# Mutating a minibinder against an ATP-binding protein from Streptosporangiales

Target sequence: MSPSSVVMLPYAPSSVAVARQCLSSDLQEWGVYETAINDAVLVVSELLSNALRHAHPLPSGQVKVSWRWTDGHVEVAVSDGGATTEPRAGRASLSALGGRGLGIVEYLAERWGVRHEGEMTTVWAVVTALNAVGGGRMPVPEPAGRERV

Starting binder: NKIRRRYKREMYRFELKFKYKLQDIIQEEGIKAAKKYVKIYLIELVFFFPFLIKQVKDEDDDEELAEELEELFEEMYEEAEEALEELEELLQ

All structures and binding effects here are computed predictions that only experiments could confirm.

## Mutant 1

How does D24N+E75A compare with the starting binder, the first reference?

Result: Predicted binding is much weaker, and the reference stays. Binder D24 forms a salt bridge with target R20, while E75 only grazes target R100. The mutant cannot be placed reliably. Losing the charge opposite R20 is a plausible cause, though neither mutation is tested alone.

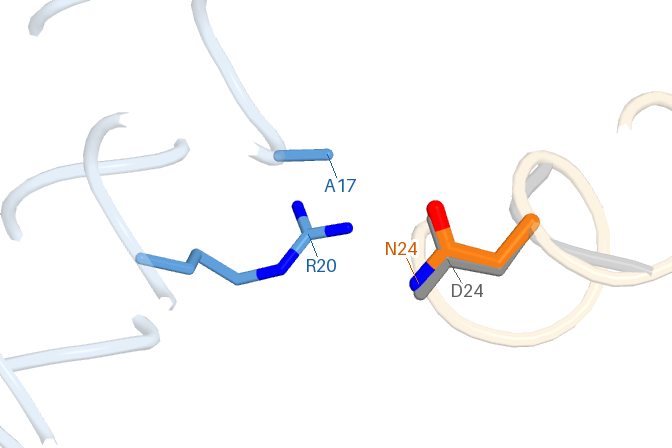
D24N near target A17 and R20, laid onto the reference pose, with the old side chain gray, the new one orange and target residues blue. These views use one predicted model apiece and draw its polar contacts as dashes; some don't hold up in repeat predictions, and the text doesn't count them.

## Mutant 2

What does F14L+K19Y+E79D do?

Result: It ranks worse and is dropped. Binder F14 has no lasting target contact, but K19 and E79 form salt bridges with target E46 and R100. Tyrosine lacks lysine's charge and aspartate is shorter than glutamate, so both bridges may suffer, although the mutant's placement is too uncertain to tell.

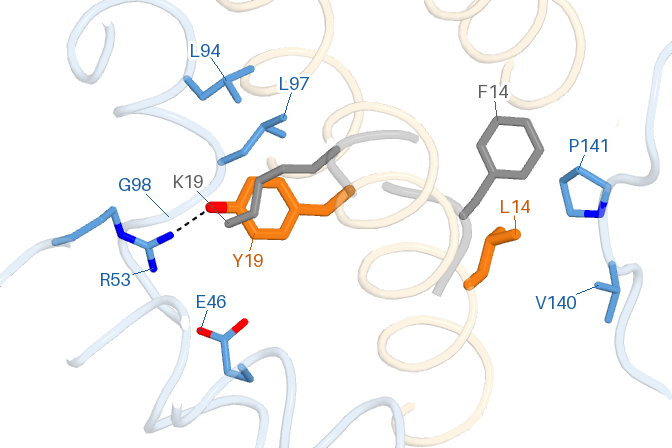
K19Y and F14L, with target residues including E46, R53 and L97.

## Mutant 3

What follows from L16G+Q23M+A66I?

Result: The predicted effect is positive, and this becomes the reference. Binder L16 rests against target L42 and I104, which glycine hardly reaches. The binder shifts, bringing its Y12 against target G103 and its Y20 more snugly against target E46 and S49. Removing bulk may let helix 1 settle better. Positions 23 and 66 make no consistent target contact before or after, but their contribution cannot be excluded.

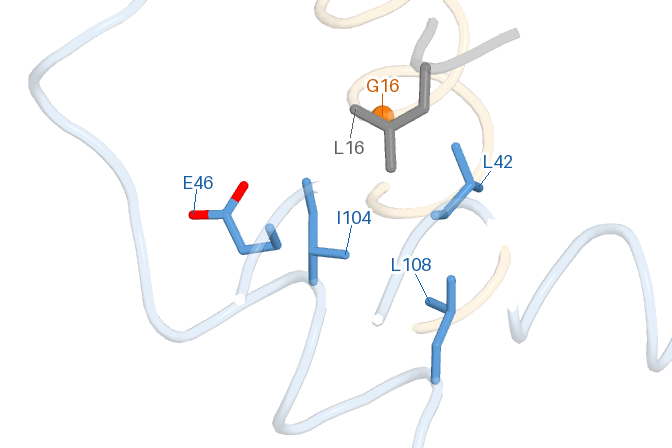
L16G with target L42, E46, I104 and L108.

## Mutant 4

How does R13P+Y20F+L22F fare?

Result: It is far inferior by the score and is discarded, with no dependable model of the complex. In the reference, binder R13 pairs with target D39 and touches L108, while binder Y20 lies against target V16, S45, E46 and S49 and hydrogen-bonds to E46. L22 has no regular contact. Proline removes a charge and tends to break helices, and phenylalanine lacks tyrosine's hydroxyl; either could explain the loss.

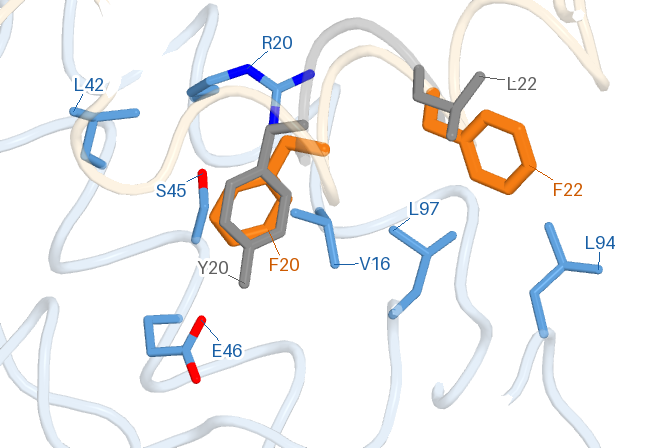
Y20F and L22F laid onto the reference pose, with target residues including V16, S45, E46 and L94.

## Mutant 5

What happens with K8M+I26Y+Q27L?

Result: Predicted binding is stronger, so all three are carried forward. Binder position 26, previously uninvolved, now meets target L94 and hydrogen-bonds to the R91 backbone. Binder L27 nestles against target P13 and A92, where glutamine only skimmed P13 and S14. Binder M8 keeps lysine's contact with target Y107 but loses its hydrogen bond, while binder R4 gains one there. The added nonpolar contact at the end of helix 1 probably helps.

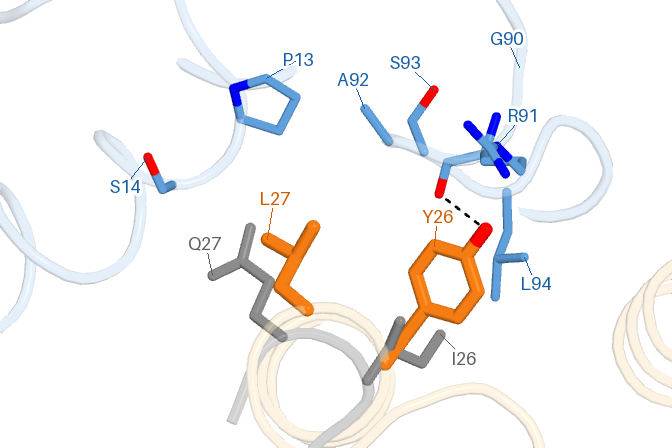
Q27L and I26Y, with target P13, S14 and the stretch from G90 to L94.

## Mutant 6

Where does E15K+K35I+F49R rank?

Result: It ranks far worse and is rejected. Binder position 15 only brushes target R100 before and after, and positions 35 and 49 on helix 2 stay out of contact. Yet the binder shifts, and its R4 and R5 lose hydrogen bonds to target Y107 and the E106 backbone. The mutated residues' contacts do not explain this; a disturbance of the binder's own fold is possible.

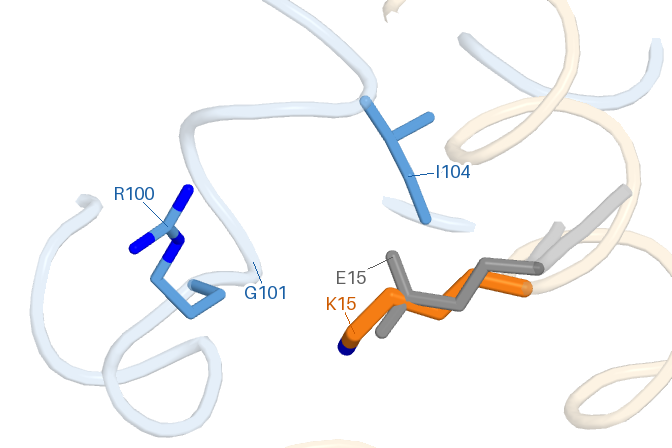
E15K with target R100, G101 and I104.

## Mutant 7

What is the effect of M8I+D24W?

Result: The pair is predicted to destabilize the complex greatly and is not kept. No reliable binding arrangement emerges. Binder M8 normally lies against target Y107, and D24 pairs with target R20. Tryptophan is bulky and cannot form that salt bridge. As in mutant 1, suspicion falls on losing D24, though M8I may contribute.

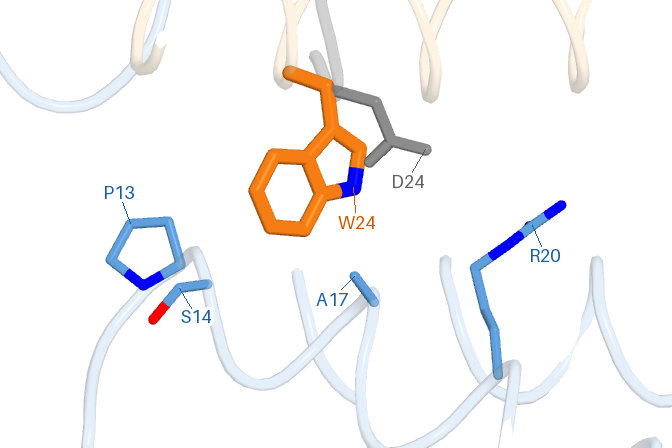
D24W with target P13, S14, A17 and R20.

## Mutant 8

Does E15K+A83V change the prediction?

Result: It ranks about the same, and the reference holds. Binder V83 fits against target A96 and L97, where alanine scarcely reached A96. Binder Y20 gains target L42 but loses V16 and S49, so the changes may cancel. K15 stays marginal, and its tolerance here points to the helix 2 mutations as the likelier problem in mutant 6.

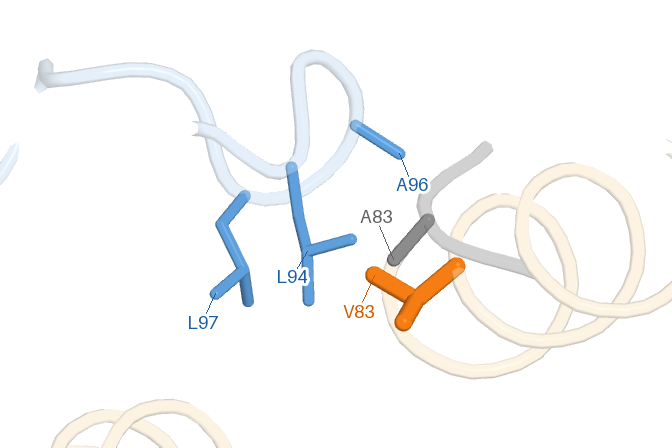
A83V with target L94, A96 and L97.

## Mutant 9

How does K17E+E68Y compare?

Result: The predicted effect is negative, so neither is retained. Binder E17 sits closer against target L42 than lysine does, but position 68 loses its faint contact with target Y107, and binder R4 loses its hydrogen bond there. An extra acid near target D39 and E46 may be unfavorable, though the contacts do not settle the cause.

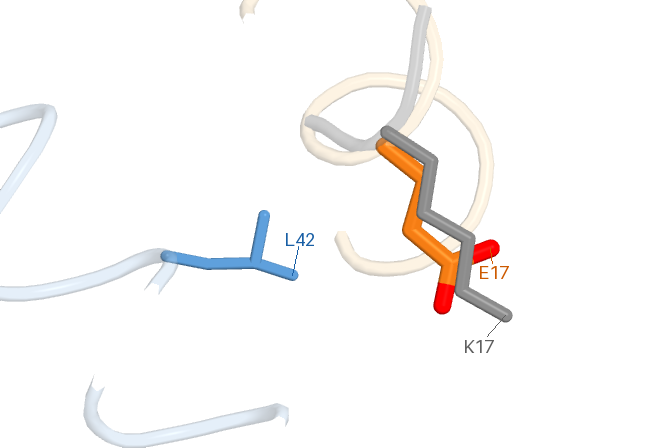
K17E with target L42.

## Mutant 10

What comes of R4Q+L22V+Y26F?

Result: Predicted binding is essentially unchanged, and the reference stays. Binder Q4 loses the hydrogen bond to target Y107, and the shorter V22 loosens contact with target L94. Binder F26 gives up the bond to the target R91 backbone but touches A92 and L94. The ring at position 26 may therefore matter more than its hydroxyl.

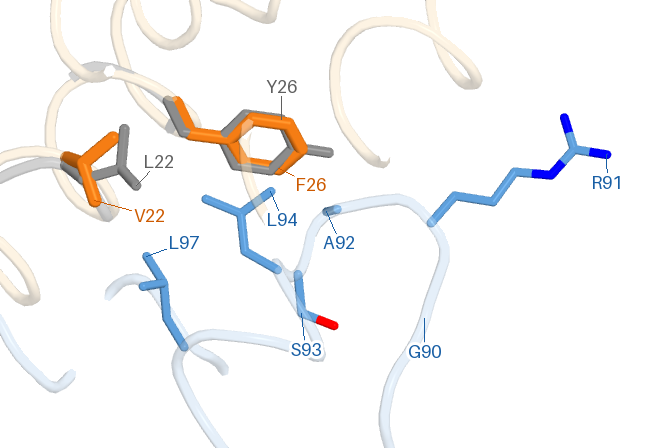
Y26F and L22V, with target residues including R91, A92, L94 and L97.

## Mutant 11

What does E15K+E75R do?

Result: The predicted effect is neutral, and the mutant is set aside. Binder E75 forms a salt bridge with target R100 in this reference, whereas R75 puts two positive charges close together. K15 remains at the fringe of R100. The bridge appears dispensable, perhaps because exposed, flexible side chains can adjust.

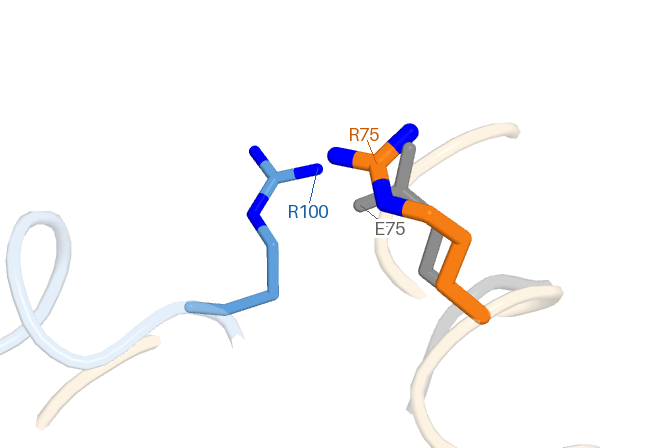
E75R with target R100.

## Mutant 12

How does R9K+E15W+E75F perform?

Result: It is roughly level with the reference, which remains. Binder K9 still contacts target Y107 and L108 but loses arginine's hydrogen bond to the Y107 backbone. Binder W15 leans on target I104, and F75 replaces the salt bridge to target R100 with nonpolar contact. The new packing may offset the lost polar interactions.

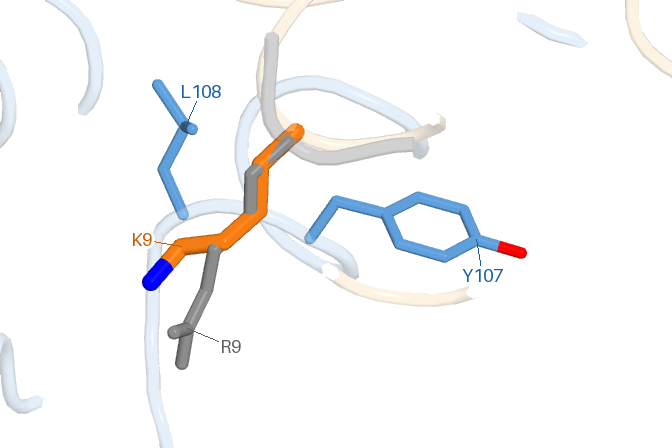
R9K with target Y107 and L108.

## Mutant 13

What happens with M8K+R9K+K17Q?

Result: The ranking hardly moves, so none is adopted. Binder K8 lies against target Y107 as methionine does, K9 retains only target L108, and Q17 moves against target L42. Binder R4 loses its bond to Y107. Restoring K8 without apparent cost suggests that positions 26 and 27 supply the gain in mutant 5.

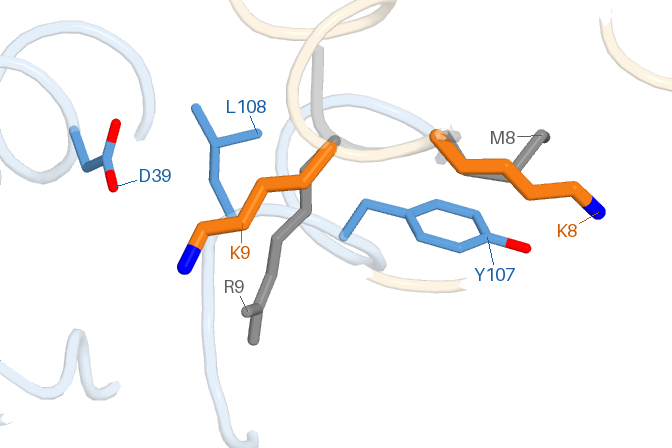
R9K and M8K with target D39, Y107 and L108.

## Mutant 14

Where does R5K+L22F+A83F stand?

Result: Predicted binding is weaker, and the reference is unchanged. Binder R5 hydrogen-bonds to the backbone of target E106 and A109 and touches Y107; lysine keeps none of this. Binder positions 22 and 83 lose target L94 and A96, respectively. The binder shifts, and its Y20 loses the hydrogen bond to target E46. Lysine may be unable to mimic arginine's multiple bonds, or the two rings may be too bulky.

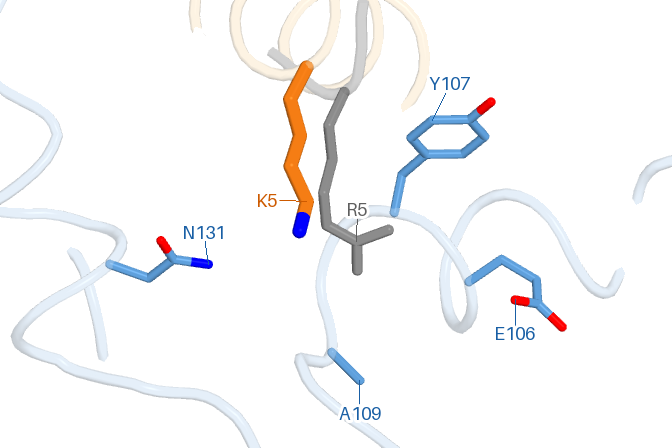
R5K with target E106, Y107, A109 and N131.

## Mutant 15

What is the outcome of F47A+M76L?

Result: This pair is superior by the score and becomes the reference. Binder position 47 makes no persistent target contact, and position 76 only grazes target R100, before and after. Elsewhere, binder L22 gains contact with target L97. Repacking within the binder may be responsible, since the mutated residues' contacts offer no explanation.

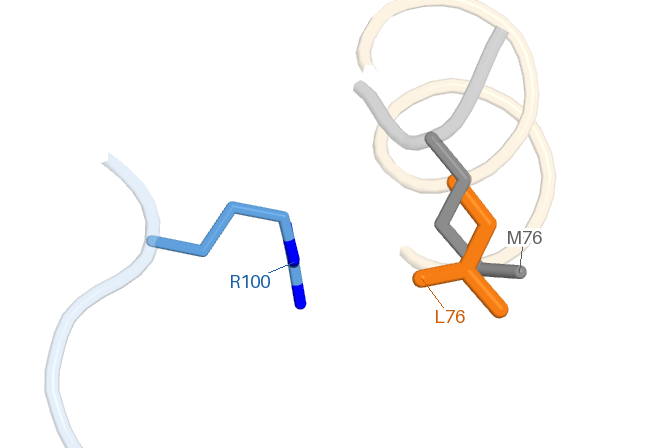
M76L with target R100.

## The best design and what the target favors

Mutant 15 is the best overall, ranking far above the start with a confidently predicted interface. It carries K8M+L16G+Q23M+I26Y+Q27L+F47A+A66I+M76L.

Final binder: NKIRRRYMREMYRFEGKFKYKLMDIYLEEGIKAAKKYVKIYLIELVAFFPFLIKQVKDEDDDEELIEELEELFEELYEEAEEALEELEELLQ

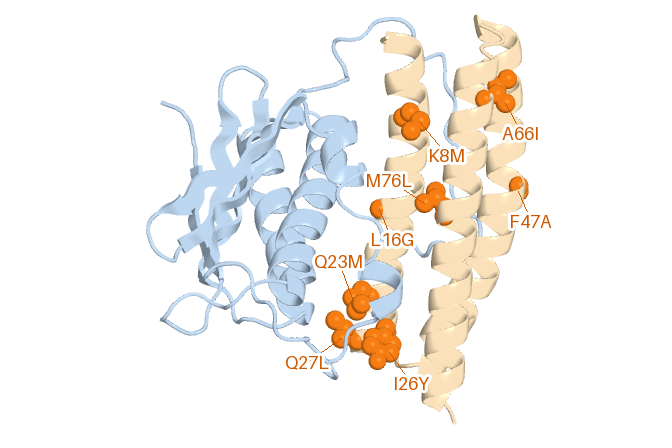
The final complex, with the target pale blue, the binder pale orange and side chains that differ from the start as orange spheres.

Because mutations come in groups, individual preferences are inferred. The predictions favor an interface carried by binder helix 1. Its charged partners are R13 for target D39, K19 for E46 and D24 for R20. Binder R5 bonds to the backbone of target E106 and A109. Binder Y12 covers target G103, I104 and Y107, while Y20 offers both a ring and hydrogen bonding around target S45 and E46.

Glycine suits binder position 16. A ring at 26 and nonpolar side chains at 22, 23 and 27 suit target P13 and the stretch from A92 to L97. Helix 3 adds binder E79 against target R100 and E86 against S95 and A96. Binder positions 4, 8, 9, 15 and 75 tolerate some variation.

The predictions argue against removing the charged partners or R5, placing proline in helix 1, or losing the Y20 hydroxyl. They also suggest caution with an acid at binder position 17, phenylalanine at 22 or 83, and drastic changes of charge on helix 2, even away from the target.